Mutating a minibinder against a bacterial sorting domain

The target is a bacterial secretion system C-terminal sorting domain-containing protein.

Target sequence: MITPNEFAISQNYPNPFNPTTVISFSLPVAGLVNLEVFNINGRNVGSAQDRPLRDGWMEAGQHNITFDGSDLPSGIYFARMTAEDYTQTQKLVLLK

Starting minibinder sequence: SALRREVRRLARRSRRMLRQENEEVARIFRRNTREILAGGPSEAELRRFLRMLRLLIKQEAEDLGIDPDEEDEDEDEDEDEDED

Structure prediction before any mutation:
């Protein structure tokens, strides 16, 4: 059994990254997960609109999601994970 | 306005903290900040940016081992206006 004991978001790897990185997080129980990436201005950058990188049902366990910054300028970004009452943010540094 | 001034103050502090870790990142951050403020942001946009700056400062302070709420006395850093 590899089910985590708690919700967590880990530092992305690689960081700094160019142009892709892996955002890792854990879910102790299955449920709805929202993962959004924002630029320093607080705008969502996962798409051309305010769209999350992940939004939907996920099973308990460890998860990895690739974030591709190819179309983004170098800078500081934030990945915010929300699941149940858990909310946590991880800083991402894109250096092209 | 007081909001815009607070945003500039926190942006300067953020830049100083970033520079201690990576000067290129700090330079990029300064440019991004200047572009944001030059774009005529609304109050709502400024408040959103302020929230992101506070988050950034908290995370950088943790990395540097300092108190994120500790204010430095010489915060007059017009250097954020450097020409590119």
């Amino acid at each position: 059994m590899i089910t985590p004991n708690e919700f967590a978001i880990s530092q992305n790897y690689p960081n700094p990254f160019n142009p892709t990185t892996v955002i890792s997080f854990s879910l102790p129980v299955a449920g709805l997960v929202n993962l959004e990436v924002f630029n320093i201005n607080g705008r969502n950058v996962g798409s051309a609109q305010d769209r999350p990188l992940r939004d939907g049902w996920m099973e308990a366990g460890q998860h990895n999601i690739t974030f591709d910054g190819s179309d983004l300028p170098s800078g500081i970004y934030f990945a915010r994970m929300t699941a149940e009452d858990y909310t946590q943010t991880q800083k991402l540094v894109l250096l092209k | 306005s007081a909001l815009r001034r607070e945003v500039r103050r926190l942006a300067r502090r953020s830049r100083r903290m970033l520079r201690q870790e990576n000067e290129e990142v700090a330079r990029i951050f300064r440019r991004n900040t200047r572009e944001i403020l030059a774009g005529g942001p609304s109050e709502a946009e400024l408040r959103r940016f302020l929230r992101m700056l506070r988050l950034l400062i908290k995370q950088e302070a943790e990395d540097l081992g300092i108190d994120p709420d500790e204010e430095d006395e010489d915060e007059d850093e017009d250097e954020d206006e450097d020409e590119d």

The structures and binding effects here are all model predictions, and experiments might show something different.

The first round tried E21D/M52V. Glu21, in the binder's first helix, only grazed the target's Lys91, while Met52, in the third helix, packed against the target's Ile40, Gly42 and Phe78. The pair was expected to weaken binding, so the starting design remained the parent sequence. Asp21 made no lasting contact, and Val52 kept Ile40 and Phe78 but traded Gly42 for Phe38. Shorter side chains may have fitted less well, though the effect could not be pinned on either mutation.

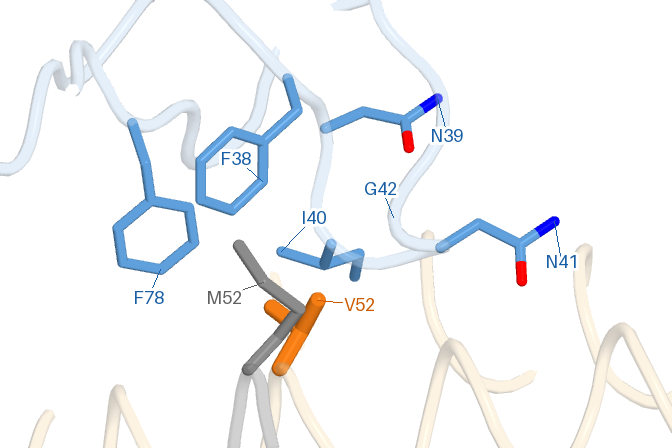
M52V beside target Phe38, Ile40, Gly42 and Phe78, with the old side chain in gray, the new one in orange and target residues in blue. Dashes in these pictures mark polar contacts in a single prediction; the text counts only contacts that most of the models share.

Next came E45L, in the third helix, where Glu45 had brushed the target's Asn41. This mutation was predicted to disfavor binding and was dropped. Leu45 did pack against Asn41, and the binder's Ile28 gained contact with target Leu95. A greasy side chain may simply have been a poor replacement for an acid beside this polar loop.

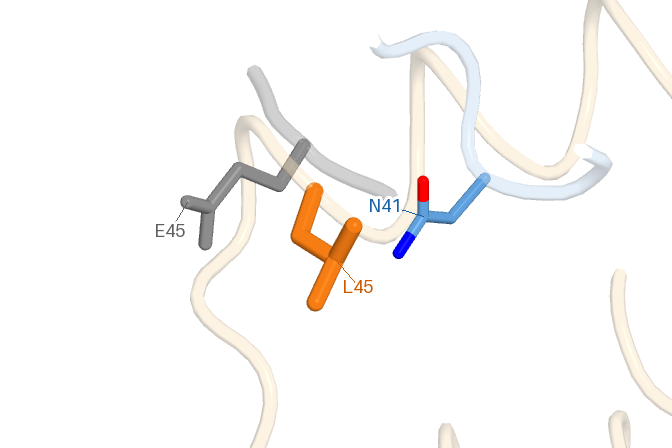
E45L with target Asn41.

Round three tested E21A, removing the acid that lay at the edge of target Lys91. By the prediction, it probably left the binder holding the target less tightly, and the parent sequence stood. Ala21 had no steady partner. Opposite charges attract even without close packing, so the glutamate may have contributed more than its faint contact suggested.

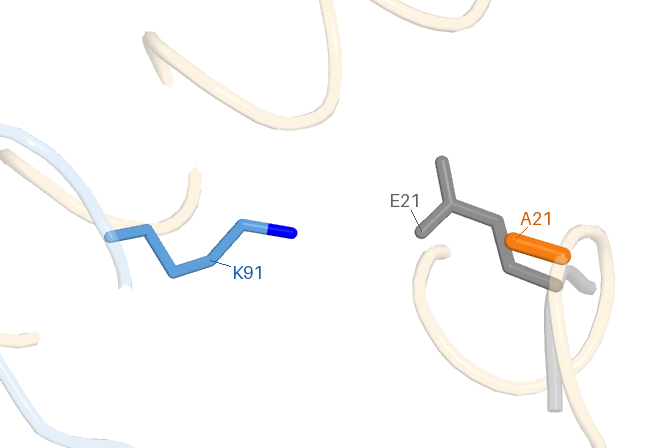
E21A with target Lys91.

In E24F/L55I, the mutated residues were Glu24 of the second helix, which rested on target Leu95, and Leu55 of the third, which rested on Phe78. Predicted binding fell far below that of the parent sequence, and the pair was discarded. The binder could no longer be placed on the target with confidence, leaving no reliable contacts to explain the loss or divide the blame.

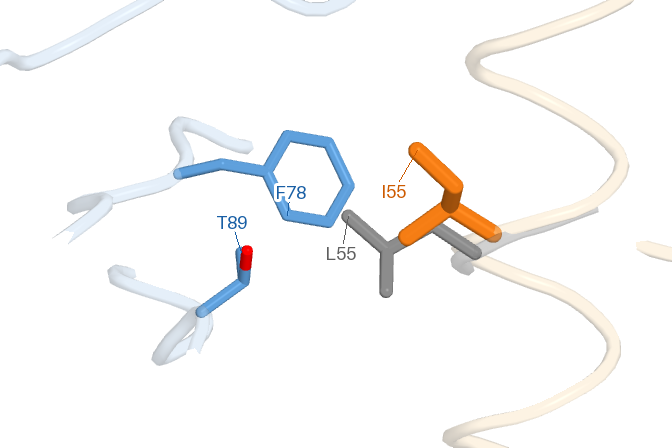
L55I with target Phe78 and Thr89.

F49W enlarged a third-helix aromatic residue that packed against Ile40, in a loop of the target. The computed result was much weaker binding, so Phe49 stayed. Trp49 still packed on Ile40, and the contacts alone did not explain the drop. Its larger ring system may have been hard to accommodate between helix and loop.

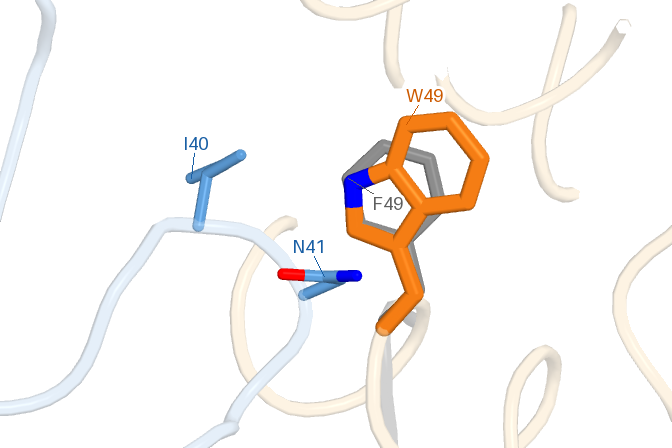
F49W with target Ile40 and Asn41.

Round six combined V25L/E45D. Val25, in the second helix, sat against target Ile76, Val93 and Leu95, and Glu45 made only glancing contact with Asn41. Together the mutations were expected to improve binding, and this design became the parent sequence. Leu25 held on to the strand residues Ile76 and Val93 while letting go of Leu95, and Asp45 formed a salt bridge with target Arg43. The new charge pair was a plausible source of the gain, but neither mutation was tested alone.

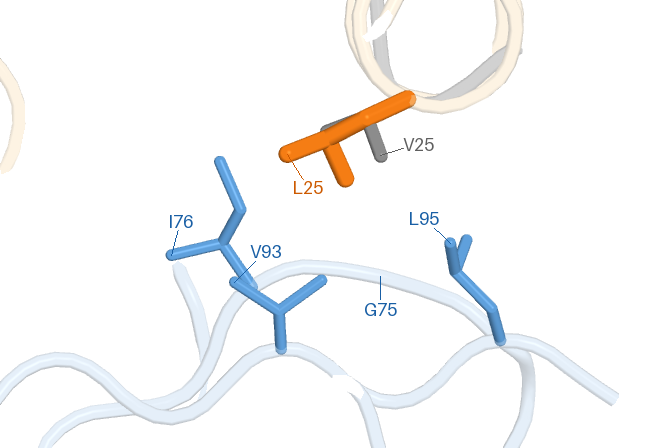
V25L with target Gly75, Ile76, Val93 and Leu95.

E21Y followed. In the new parent sequence, Glu21 formed a salt bridge with target Lys91. Tyrosine at this spot was predicted to disfavor binding and was not kept. It lost the bridge and only skimmed target Asn15 and Pro16. As with alanine, removing the negative charge near the lysine seemed to cost something, and the ring found little packing to make up for it.

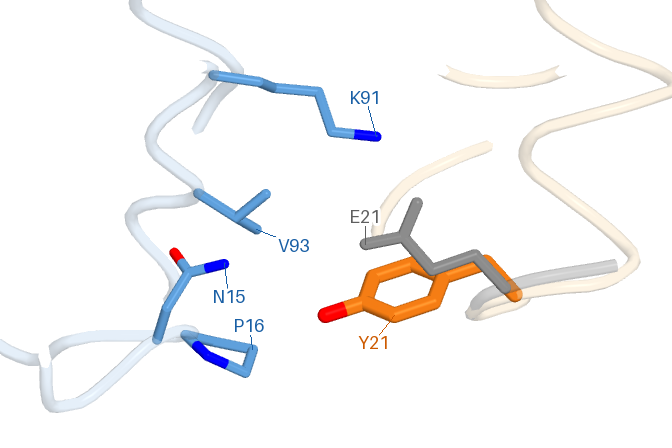
E21Y with target Asn15, Pro16, Lys91 and Val93.

Round eight made Q59M in the third helix, where Gln59 hydrogen-bonded to the backbone of target Thr89 and Lys91. In the model, this probably left the binder gripping the target more tightly, and Met59 joined the parent sequence. The methionine packed against Phe78, Gln90 and Lys91, all on the target's strands. Burying a flexible, nonpolar side chain there was apparently worth more than the hydrogen bonds, which have to compete with water.

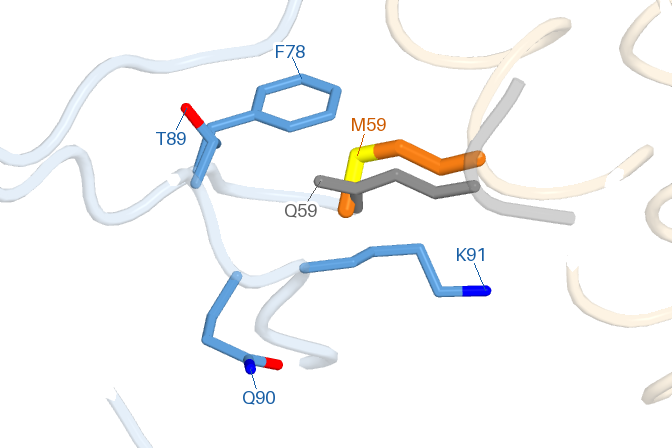
Q59M with target Phe78, Thr89, Gln90 and Lys91.

D45E/R48A altered neighboring turns of the third helix. Asp45 was paired with target Arg43, while Arg48 lay against Asn41 and Gly42, its positive charge close to that same arginine. Predicted binding was about level with the parent sequence, which was retained. Glu45 also bridged to Arg43, and Ala48 scarcely reached Asn41. Relief from charge repulsion may have offset the lost packing, though the paired mutations left that uncertain.

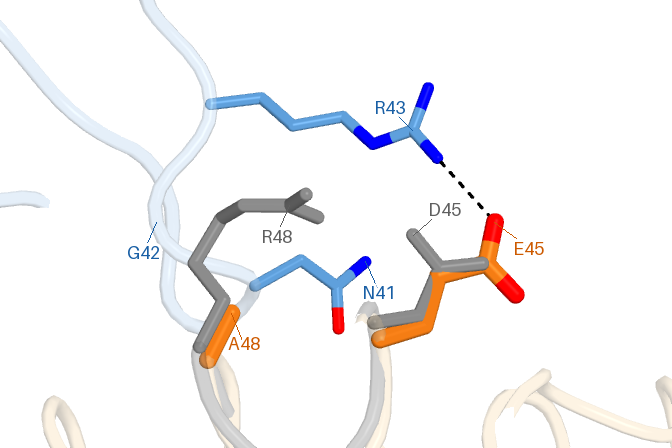
R48A and D45E with target Asn41, Gly42 and Arg43.

Round ten turned to the second helix with L25F/F29Y. Leu25 had packed on target Ile76 and Val93, and Phe29 on Ile40. The computation gave much weaker binding, and both mutations were dropped. Phe25 touched Val93 but lost Ile76, which Tyr29 now reached along with Ile40. A rigid ring at 25 may have fitted badly, or the hydroxyl at 29 may have been unwelcome among nonpolar neighbors.

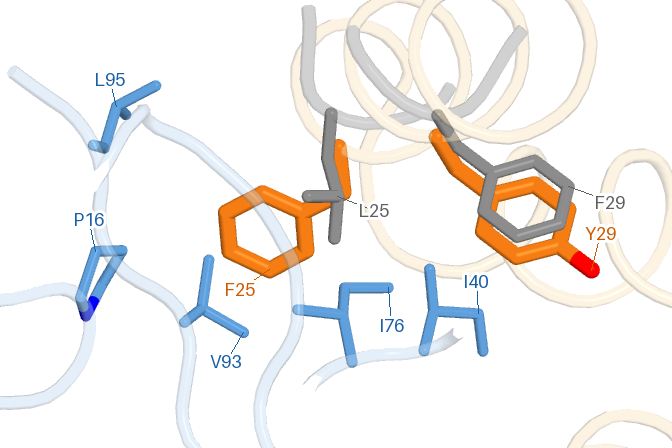
L25F and F29Y with target Ile40, Ile76, Val93 and Leu95.

D45E/L56G changed the acid paired with target Arg43 and a third-helix leucine that lay across Ile76 and Phe78. The combination was expected to weaken binding sharply and was set aside. This time Glu45 lost the salt bridge and merely brushed Asn41, while Gly56 hardly touched Phe78. Since D45E had been tolerated alongside R48A, glycine was the likelier cause: it removes a nonpolar side chain and tends to destabilize helices.

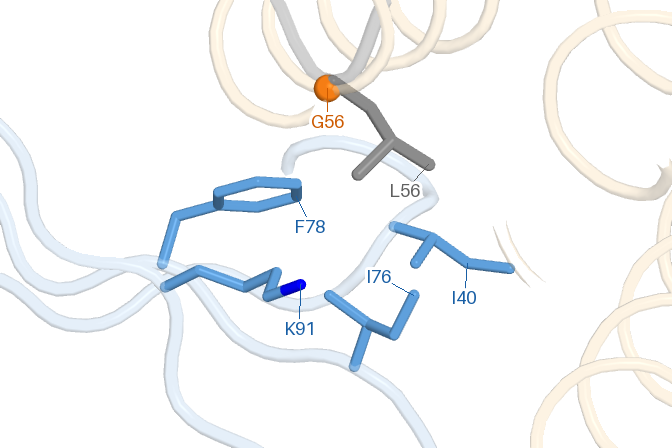
L56G with target Ile40, Ile76, Phe78 and Lys91.

Round twelve tried M52F/L56S. Met52 spanned target Ile40, Gly42 and Phe78, with Leu56 a turn away on Ile76 and Phe78. These mutations were predicted to strongly disfavor binding, so the parent sequence stayed. Phe52 contacted Asn39, Ile40, Ile76 and Phe78 but not Gly42. Ser56 kept only Phe78, and the binder's Met59 slipped off Lys91. The larger ring evidently did not make up for a small polar residue at 56, and may have disturbed the fit itself.

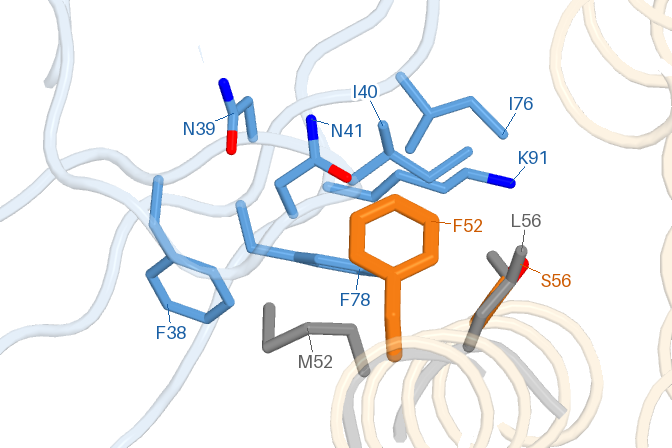
M52F and L56S with target Asn39, Ile40, Ile76, Phe78 and Lys91.

L55M replaced another of the third-helix residues resting on target Phe78. According to the model, it probably left the binder attached about as tightly as before, and it was not adopted. Met55 kept Phe78 and extended to Thr89. Either nonpolar side chain seemed able to cover the ring, with no clear reward for the extra reach.

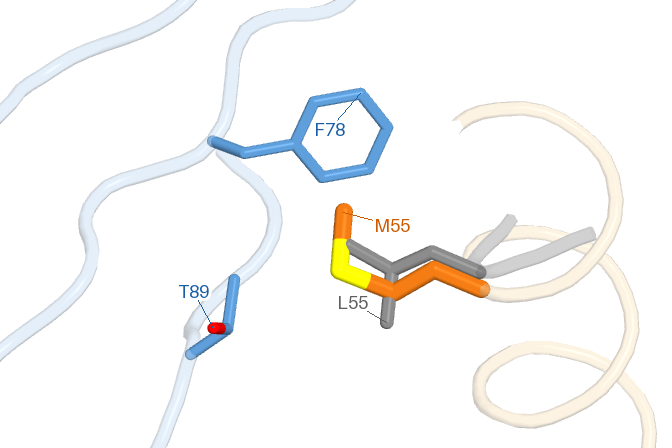
L55M with target Phe78 and Thr89.

R48Y took away the positive charge near target Arg43, at a position that packed on Asn41 and Gly42. Predicted binding went down relative to the parent sequence, and Arg48 was kept. Tyr48 preserved the local packing, but elsewhere the binder's Asn32 lost its hydrogen bond to the Ser74 backbone, Met52 lost Gly42 and Leu56 lost Phe78. Because alanine had been tolerated here alongside D45E, the ring shifting the binder was a likelier explanation than the missing charge.

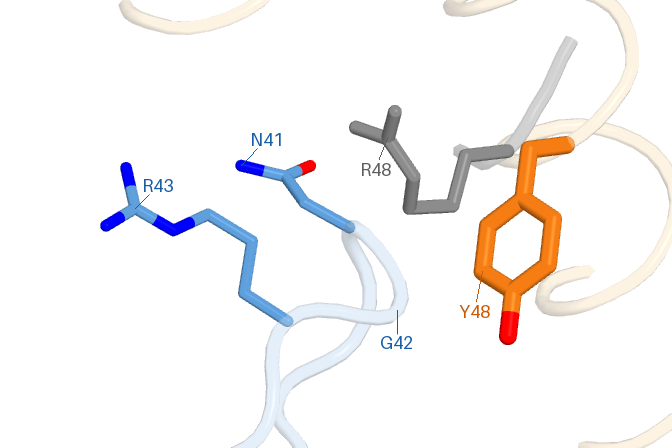
R48Y with target Asn41, Gly42 and Arg43.

Round fifteen tested N22Q/M52D. Asn22, in a binder loop, was only just in touch with target Leu95, whereas Met52 was nestled against Ile40, Gly42 and Phe78. Computed binding was far weaker, and the pair was discarded. No trustworthy arrangement of the complex emerged. Burying a charged aspartate against nonpolar residues would be costly, making M52D the main suspect, although it was not tested separately.

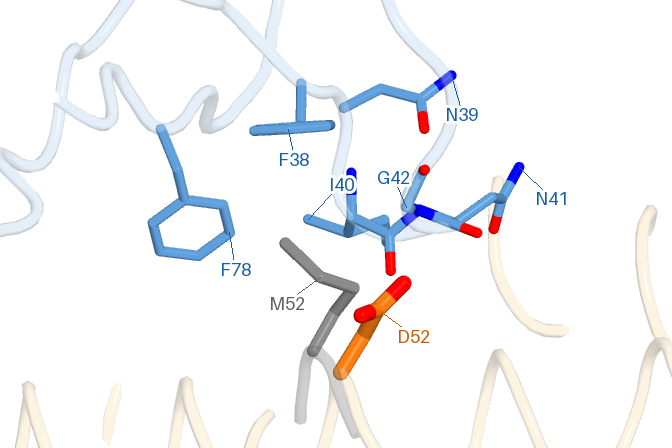
M52D with target Phe38, Ile40, Gly42 and Phe78.

E60L removed a third-helix glutamate that formed a salt bridge with target Lys91. It was expected to leave binding essentially as it was, and the parent sequence was unchanged. Leu60 made only marginal contact with the lysine, and the bridge from the binder's Glu21 disappeared too. These bridges therefore looked dispensable, which suggested that Glu21 helped through looser attraction or some effect the contacts did not reveal.

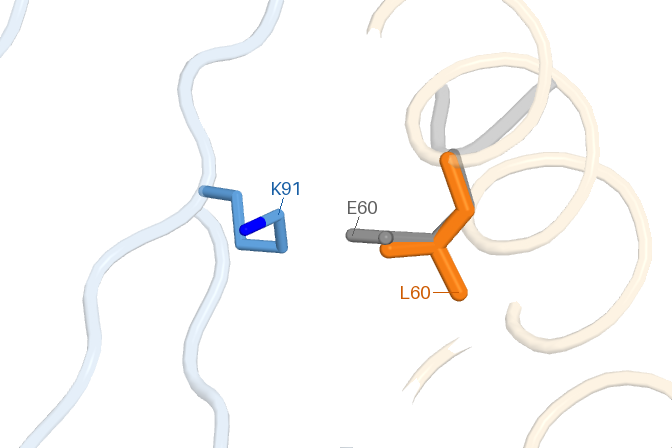
E60L with target Lys91.

M52L put a branched side chain of similar size in place of the methionine touching target Ile40, Gly42 and Phe78. This was predicted to disfavor binding and was not carried forward. Leu52 packed on Phe38, Ile40 and Asn41, giving up Gly42 and Phe78, and the binder's Leu56 also came off Phe78. Being nonpolar was apparently not enough, and methionine's slender, flexible chain may have been what let it span loop and strand.

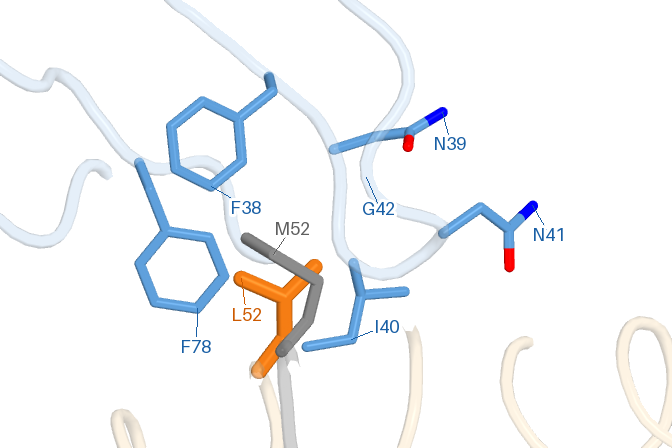
M52L with target Phe38, Ile40, Asn41, Gly42 and Phe78.

The best design overall was the parent sequence from round eight, carrying V25L/E45D/Q59M. It had a confidently modelled interface and was predicted to bind far better than the starting design.

Final sequence: SALRREVRRLARRSRRMLRQENEELARIFRRNTREILAGGPSEADLRRFLRMLRLLIKMEAEDLGIDPDEEDEDEDEDEDEDED

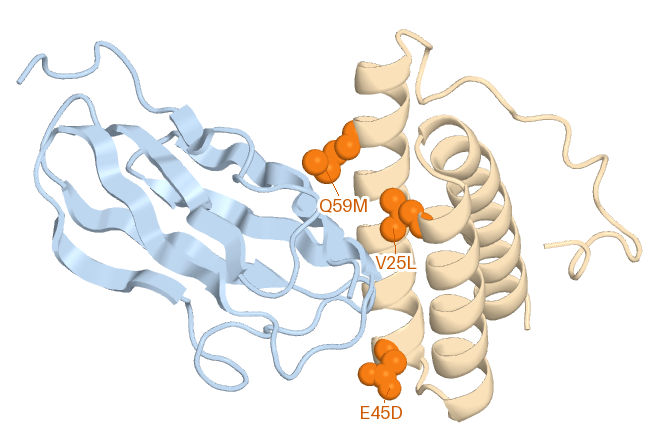
The whole final complex, with the target in pale blue, the binder in pale orange and the side chains that differ from the start as orange spheres.

For this target, the predictions favored well-fitted nonpolar side chains over Ile40, Ile76, Phe78 and Val93. On the binder, that meant Leu18 and Leu25 against Ile76, with Leu25 also reaching Val93, and Phe29 and Phe49 against Ile40. Met52 linked the Ile40 loop to Phe78, and Leu56 covered Ile76 and Phe78. Position 55 accepted leucine or methionine, and at 59 methionine was preferred to glutamine, the only gain traced to a single mutation.

Around that patch, the predictions favored an acid at binder position 45, near target Arg43, and glutamate at 21, near Lys91, while Glu60 was replaceable. They argued against tryptophan at 49, tyrosine at 21 or 48, and leucine at 45 or 52. With less certainty, since these came in pairs, they also argued against the other substitutions tried at 52, glycine or serine at 56, and the combinations L25F/F29Y and E24F/L55I.